The starting design was a helical minibinder of 82 residues, modelled against a nuclear transport factor 2 family protein from Alphaproteobacteria. All structures and binding effects described here were computed rather than measured.

Target sequence: MRLIRTLTASLTAAVVFSTAALAGPAENAAGRFFERYDAQDVDGMVELFAEGASVHYVPFGPPGSLEEVGVAGWRGLIDAFPDLSNDVRSIRETADGRFAYVDVDISGTQAKDAFGIENQGRSYDVRHLFVVGIDEEGLITEMTAFWDNATWFRQLGRTDLTAGE

Starting binder: SNFFSKSFMAAMAMTMAMATMKAALEKARKKRKKNGEDPDEVDEEVIEEIFDKAEKIFKHMAPENSEDLMKEFKKRFEKVMQ

This is the structural model for those sequences.
């Protein structure tokens, strides 16, 4: 009889504790994105996005569509850096569960001329911040990426950083 | 620096468009092989899709250069298809 009472209380506490311990929806979406990106699974990355999602790689220019900025950018990066690798340091979610902030080191070795950078076979390793926003179904509706583009160029051997046109 | 310069944006847009073309051609080649068709032939619909996607990239990334970028892209596409 005393063991039955303890088991009942443990089950109730376990259910509440398990629910509270689960990673939130924005953290899950961001985590899956980087797992698929690290596997170079561009089609699988696309599946994580809502229709009409916005992608903004800040050093690449203004925000745009999943296809024009996201897919085209990821394919361009993977093609130029076939060993591209993501090292996620942390993912932090907002209290409302709608945004995740990803602190990640992205690295790769250049295999061809790309992005206005002559191929010298150099590697980069640059810290990025991704801000990932989701809808109520947990699909990504917006993604913004920030990094130090001058450092990226310098690591890849582009020394002419003169401004302008 | 060339960060956000027009020449940098144009070079980036061309890299992205060329990678998009490569992926589309590879997908089309695999599909034709699976269907028992000549994998070296490319349907006109696929070509139209490649050019439409490239134009959208250029208009988004480098709108002031988009016509010149499309002309260069078509030239590169012709060389790829030789």
């Amino acid at each position: 009889m005393r063991l039955i009472r303890t088991l009942t209380a443990s089950l109730t506490a376990a259910v509440v504790f398990s629910t509270a311990a689960l990673a939130g929806p924005a953290e899950n979406a961001a985590g899956r994105f980087f797992e698929r990106y690290d596997a170079q699974d561009v089609d699988g990355m696309v599946e994580l996005f809502a229709e009409g999602a916005s992608v903004h790689y800040v050093p690449f220019g203004p925000p745009g569509s999943l296809e024009e900025v996201g897919v085209a950018g990821w394919r361009g990066l993977i093609d130029a850096f076939p060993d591209l690798s993501n090292d996620v340091r942390s993912i932090r979610e907002t209290a409302d569960g709608r945004f995740a902030y990803v602190d990640v080191d992205i690295s790769g070795t250049q295999a061809k001329d790309a992005f206005g950078i002559e191929n010298q076979g150099r590697s980069y390793d640059v810290r990025h911040l991704f801000v990932v926003g989701i809808d109520e179904e947990g699909l990504i509706t917006e993604m913004t990426a920030f990094w130090d583009n001058a450092t990226w160029f310098r690591q890849l051997g582009r020394t002419d950083l003169t401004a302008g046109e | 620096s060339n960060f956000f310069s027009k020449s940098f944006m144009a070079a980036m847009a061309m890299t992205m468009a060329m990678a998009t073309m490569k992926a589309a051609l590879e997908k089309a080649r695999k599909k034709r092989k699976k269907n028992g068709e000549d994998p070296d032939e490319v349907d006109e619909e696929v070509i139209e899709e490649i050019f439409d996607k490239a134009e959208k990239i250029f208009k988004h990334m480098a709108p002031e250069n988009s016509e010149d970028l499309m002309k260069e892209f078509k030239k590169r596409f012709e060389k790829v298809m030789q």

Along the binder's first helix, Phe8 rested on target Phe153, Met9 and Met12 on target Phe60, and Thr15 on target Ala114 and Phe115. Binder Met16 covered target Ala72 and Gly73, binder Ala19 and Ala23 faced target Arg75, and binder Lys22 formed a salt bridge with target Asp79. The second helix brought Lys56, Ile57 and His60 against the target surface around Glu68, Val69 and Ala72. Every mutation was made in the binder, starting from the parent, the best design up to that point.

Round 1 combined Asn2→Tyr, Ser5→Glu and Thr15→Leu, and ranked far lower than the parent. Asn2 and Ser5 had only grazed target Gly164, whereas Thr15 had both packed against the target and hydrogen-bonded to its backbone at Phe115. The variant had no reliable bound pose, and the loss could not be assigned to any one mutation.

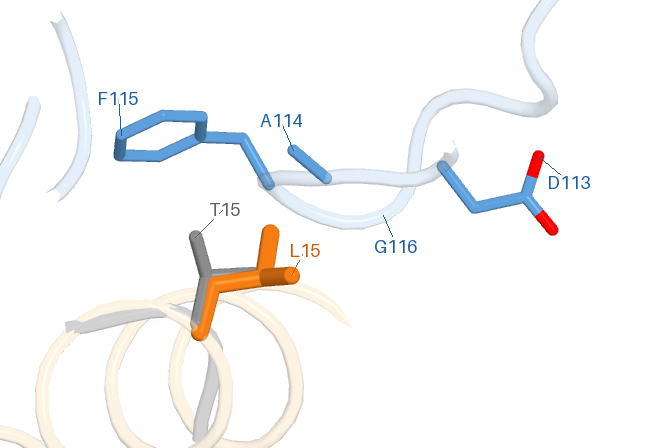
Thr15→Leu near target Ala114 and Phe115, with the variant overlaid on the parent's pose, the old side chain gray, the new one orange and target residues blue. In every panel, a dashed line is a polar contact in that particular model; the discussion ignores those that don't recur across predictions.

In round 2, Ser1→Asp, Ser5→Asp and Ala19→Glu were together computed to be strongly unfavorable. The serines had made little or no contact, while Ala19 had lain against target Arg75. No dependable placement emerged. Added negative charge may have suited this partly acidic site poorly, though the three effects were not separated.

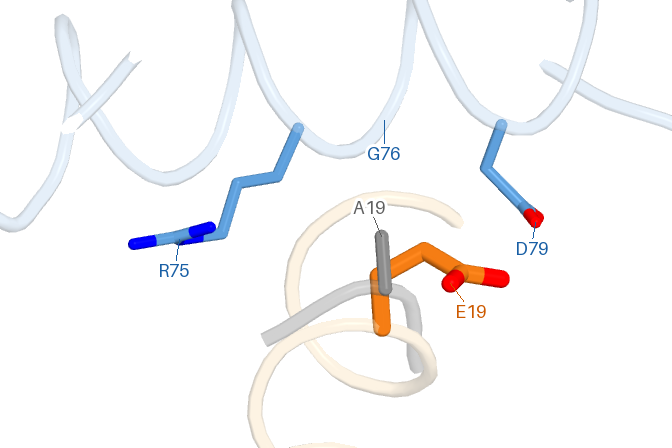
Ala19→Glu beside target Arg75, Gly76 and Asp79.

Thr15→Trp, alone in round 3, was predicted to destabilize the complex severely. The binder could no longer be positioned with confidence. A bulky indole probably could not fit where threonine had nestled against the target loop at Ala114 and Phe115.

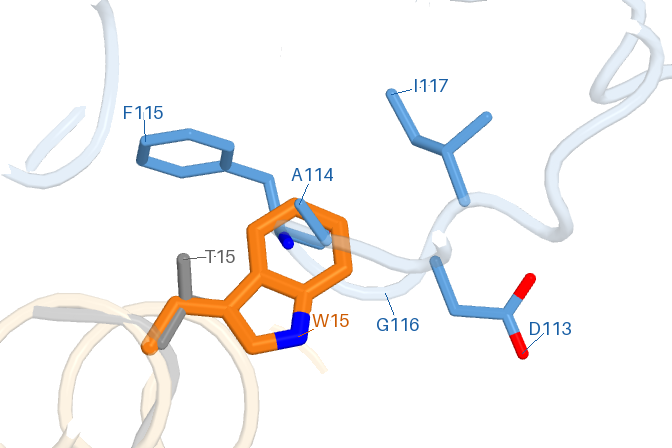
Thr15→Trp overlaid on the parent's pose, with target residues Asp113 to Ile117.

Round 4 introduced Lys6→His, Thr15→Met and His60→Val, a set predicted to be highly deleterious. In the parent, Lys6 had touched target Glu165, and binder His60 had hydrogen-bonded to the backbone of target Pro63 while leaning on target Glu68 and Val69. The variant's pose was uncertain. Losing polar side chains at both 15 and 60 was a plausible cause, but neither change was isolated.

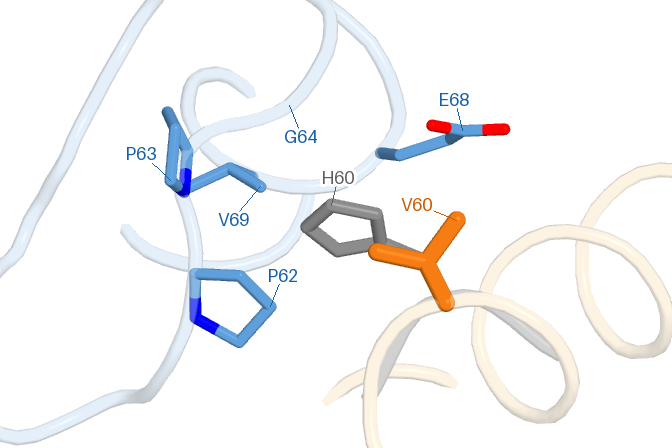
His60→Val overlaid on the parent's pose, near target Pro63, Glu68 and Val69.

Phe3→Tyr ranked higher in round 5 and became the parent. Neither ring made a lasting target contact from this loop position, and binder Met9 lost its contact with target Gly61. The contacts did not explain the benefit of the added hydroxyl.

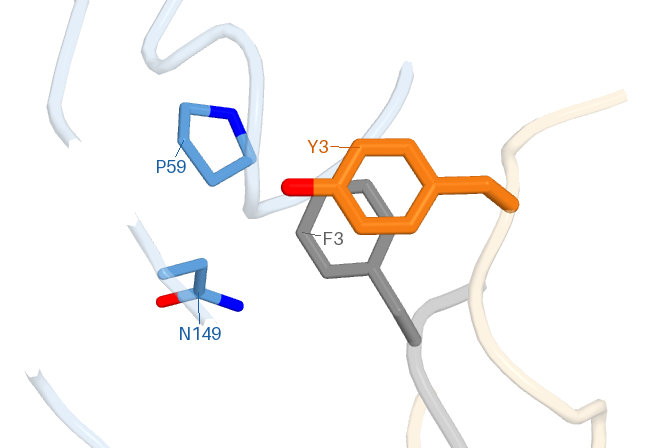
Phe3→Tyr with target Pro59 and Asn149, the old binder overlaid on the new pose.

In round 6, Thr15→Gln was computed to be very unfavorable. Glutamine still lay against target Ala114 and Phe115, and it gained hydrogen bonds to target Asp79 and the backbone of target Gly76, but the bond to the Phe115 backbone disappeared. Given that the leucine, tryptophan and methionine variants also fell, the site seemed to need threonine's compact shape and particular hydrogen bond.

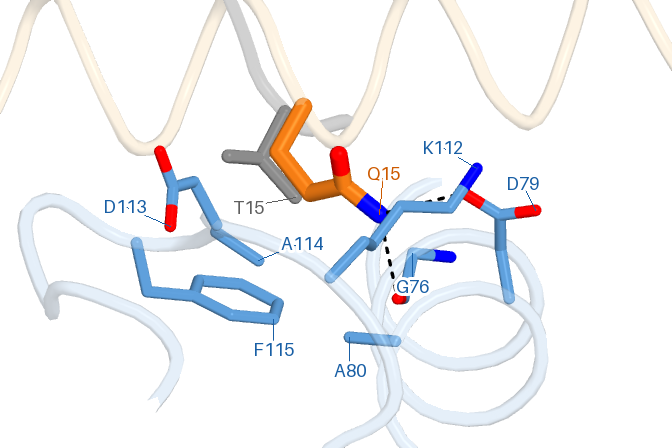
Thr15→Gln among target Gly76, Asp79, Ala114 and Phe115.

Round 7, Lys56→His, ranked lower. Lysine had packed against target Glu68, which histidine scarcely reached. A shorter and mostly uncharged side chain was presumably a poorer partner for that carboxylate.

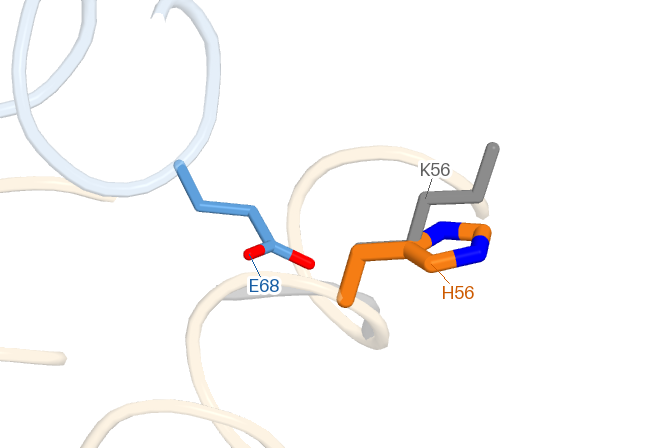
Lys56→His opposite target Glu68.

Ser7→Lys was predicted to be beneficial in round 8 and was carried forward. Serine had only brushed target Gly164, whereas lysine settled against it. Greater reach may have helped, as may a positive charge near the target's acidic C-terminus at Glu165.

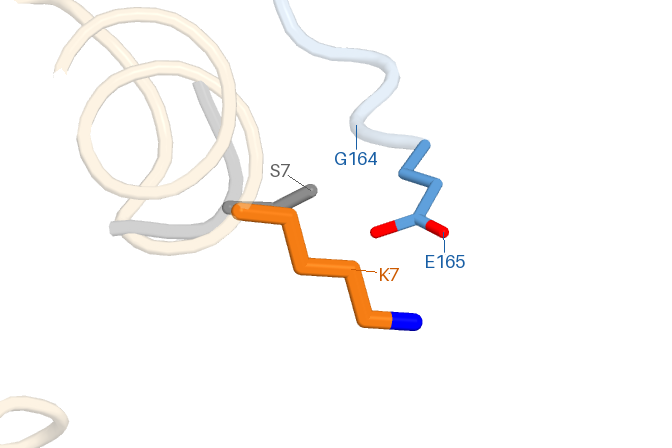
Ser7→Lys beside target Gly164 and Glu165.

At the same position, Lys7→Leu was computed to be unfavorable in round 9. Leucine also lay against target Gly164, so contact alone did not account for lysine's advantage. The comparison pointed toward charge or polarity, and lysine stayed.

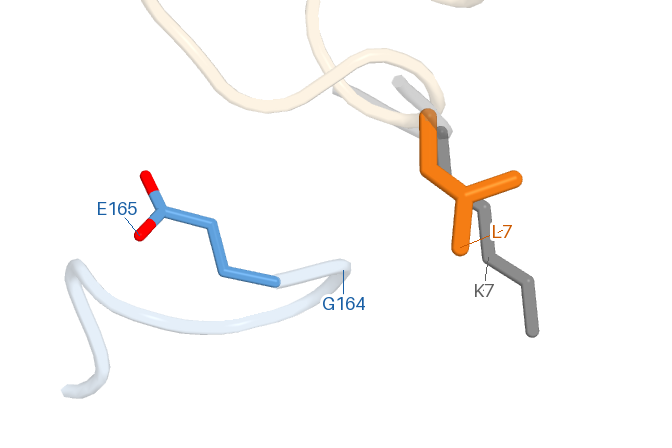
Lys7→Leu beside target Gly164 and Glu165.

Round 10 brought Ala23→Tyr, which was predicted to be neutral and was not kept. Tyrosine rested on target Arg75 as alanine had, while binder Lys7 lost its contact with target Gly164. Position 23 appeared to have room for a ring without any net gain from it.

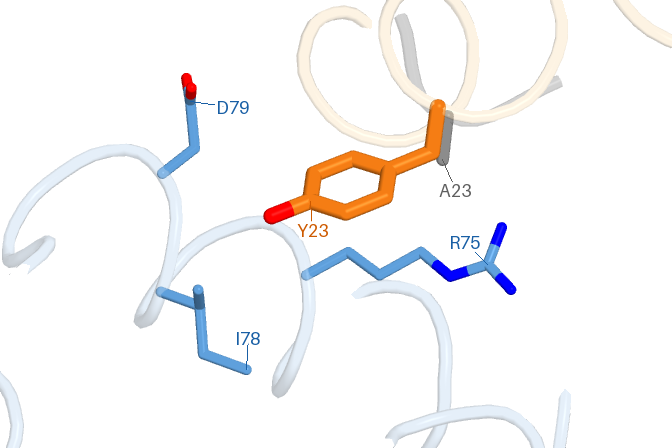
Ala23→Tyr near target Arg75, Ile78 and Asp79.

Lys56→Arg ranked about level with the parent in round 11, so lysine remained. In this parent, Lys56 only skimmed target Glu68. Arginine packed against that residue and formed a salt bridge with target Glu67, while binder Phe4 parted from target Asn149. Taken with the histidine result, this suggested that a long cationic side chain sufficed, with or without the extra bridge.

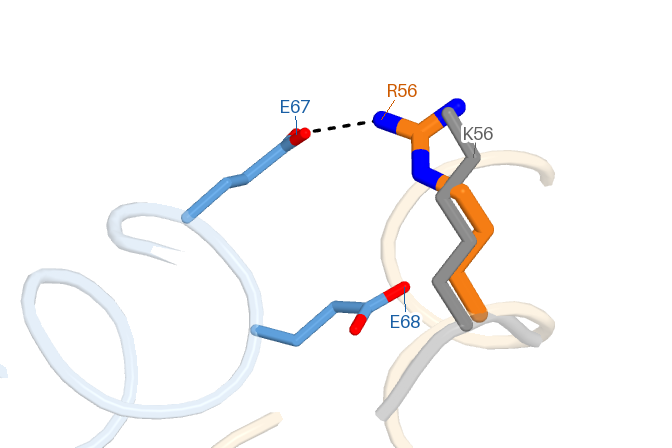
Lys56→Arg opposite target Glu67 and Glu68.

In round 12, Met16→His was predicted to destabilize the complex greatly. Methionine had covered target Ala72 and Gly73, and the variant yielded no trustworthy pose. Such small residues leave a shallow patch on a helix, which a flexible nonpolar chain probably fitted better than a rigid polar ring.

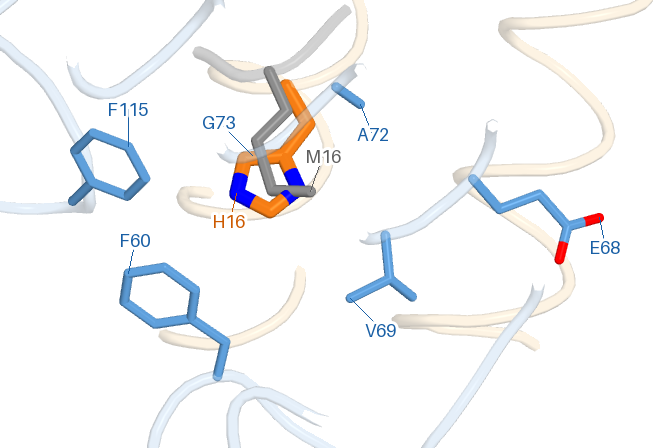
Met16→His among target Phe60, Ala72, Gly73 and Phe115.

Ala19→Asp ranked far lower in round 13. Alanine had sat against target Arg75, but with aspartate the binding geometry was unresolved. Although a neighboring arginine might seem to invite an acid, target Asp79 was also close, and repulsion, crowding or the cost of burying a charge could each have outweighed the attraction.

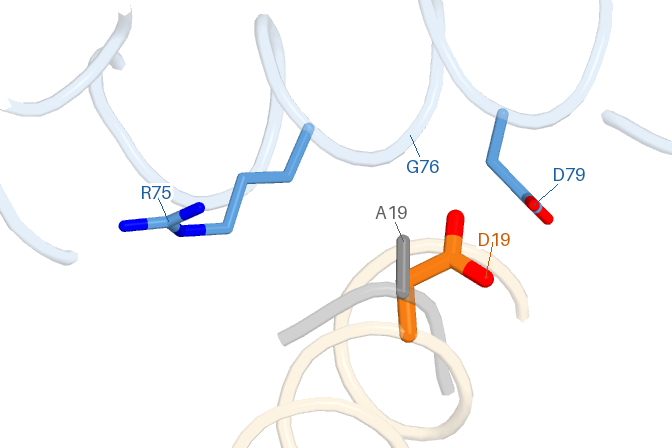
Ala19→Asp beside target Arg75, Gly76 and Asp79.

Round 14, Met61→Phe, was computed to be favorable and supplied the new parent. Phenylalanine retained methionine's contact with target Phe60 and also reached target Val69. Elsewhere, binder Met16 gained contact with target Phe60, and binder Ala19 with target Asp79. The ring seemed to fill the hydrophobic patch more completely, perhaps helping to seat the first helix.

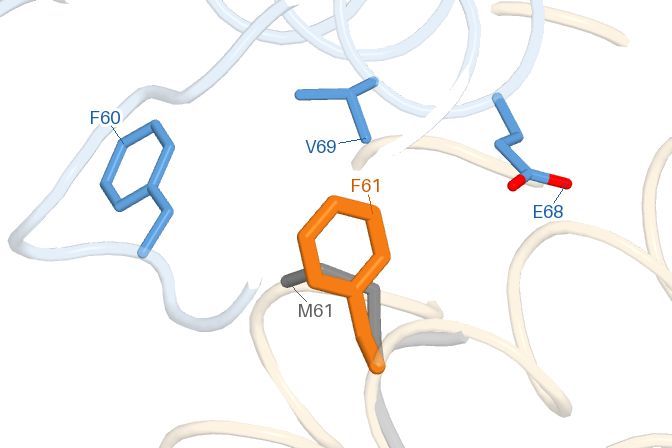
Met61→Phe with target Phe60, Glu68 and Val69.

Phe4→Leu was predicted to be neutral in round 15, leaving the parent unchanged. Phenylalanine had touched target Asn149 and Phe153, and leucine kept only the latter. An aromatic ring was apparently dispensable here.

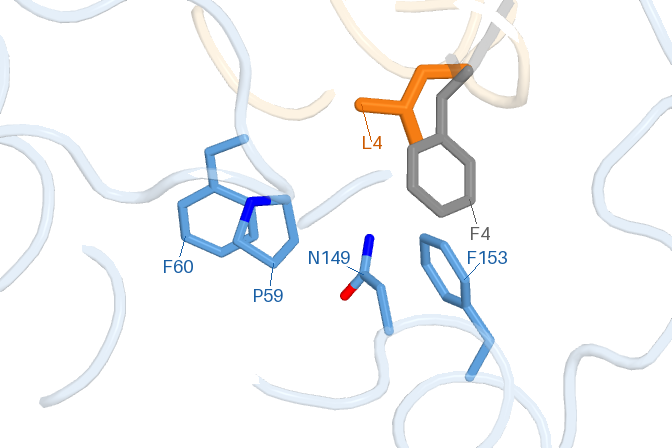
Phe4→Leu near target Asn149 and Phe153.

In round 16, Ala19→Trp was predicted to be strongly deleterious. Alanine had been tucked against target Arg75 and Asp79, and the variant could not be placed reliably. Since an uncharged replacement had now fared badly along with the acidic ones, limited space was the simplest common explanation.

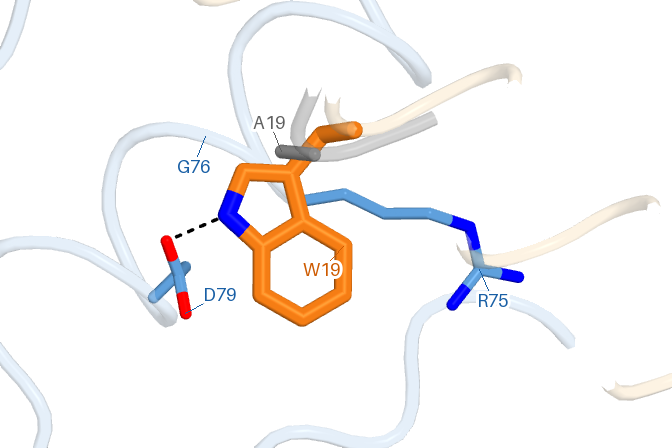
Ala19→Trp beside target Arg75, Gly76 and Asp79.

Round 17 combined Phe4→Leu, Phe8→Asp and Met9→Gln, which ranked higher and were retained. Leu4 again kept contact with target Phe153 but not Asn149. Asp8 exchanged phenylalanine's packing on target Phe60 and Phe153 for a salt bridge with target Arg158, while Gln9 gave up methionine's contact with target Phe60 and found no steady partner. Because Phe4→Leu alone had been neutral, the gain probably involved position 8 or 9. The salt bridge was a plausible contributor, but no variant isolated it.

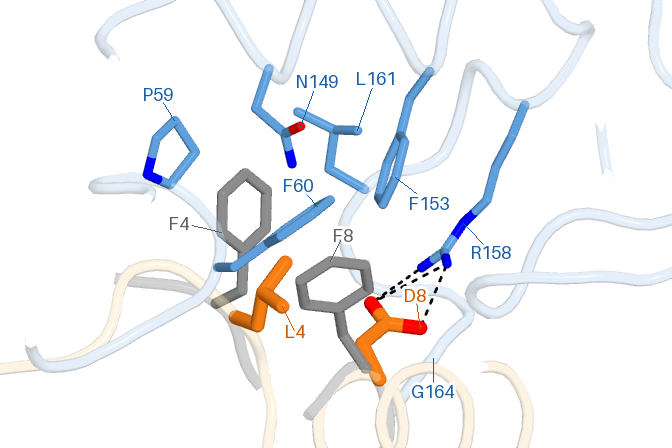
Phe8→Asp and Phe4→Leu with target Phe60, Asn149, Phe153 and Arg158.

This variant was the best overall. It carried Phe3→Tyr, Phe4→Leu, Ser7→Lys, Phe8→Asp, Met9→Gln and Met61→Phe, and ranked far higher than the starting design. Its interface was confidently predicted, with binder Tyr3 now lying on target Val58 and Pro59, and binder Lys53 forming a salt bridge with target Glu67.

Final binder: SNYLSKKDQAAMAMTMAMATMKAALEKARKKRKKNGEDPDEVDEEVIEEIFDKAEKIFKHFAPENSEDLMKEFKKRFEKVMQ

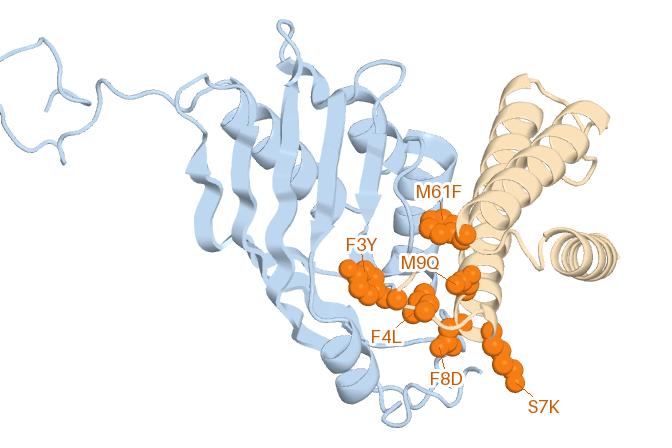
The whole final complex, with the target pale blue, the binder pale orange and side chains that differ from the start as orange spheres.

Against this target, the predictions favored a nonpolar center, with binder Met12, Met16, Ile57 and Phe61 covering the surface formed by target Phe60, Val69, Ala72, Gly73 and Phe115. Flexible methionine suited position 16, and an aromatic ring suited 61. Beside this center they favored two small binder residues, Thr15 hydrogen-bonded to the backbone of target Phe115 and Ala19 close against target Arg75 and Asp79. Binder His60 also held a hydrogen bond to the target backbone, though it was never changed alone.

Around the edge, the preferred design matched charges, pairing binder Asp8, Lys22 and Lys53 with target Arg158, Asp79 and Glu67, respectively. The predictions also favored lysine at binder position 7 and either lysine or arginine at 56, while positions 4 and 23 tolerated the substitutions tried. They weighed most heavily against enlarging binder Thr15, placing an acid or a bulky ring at position 19, and putting histidine at position 16.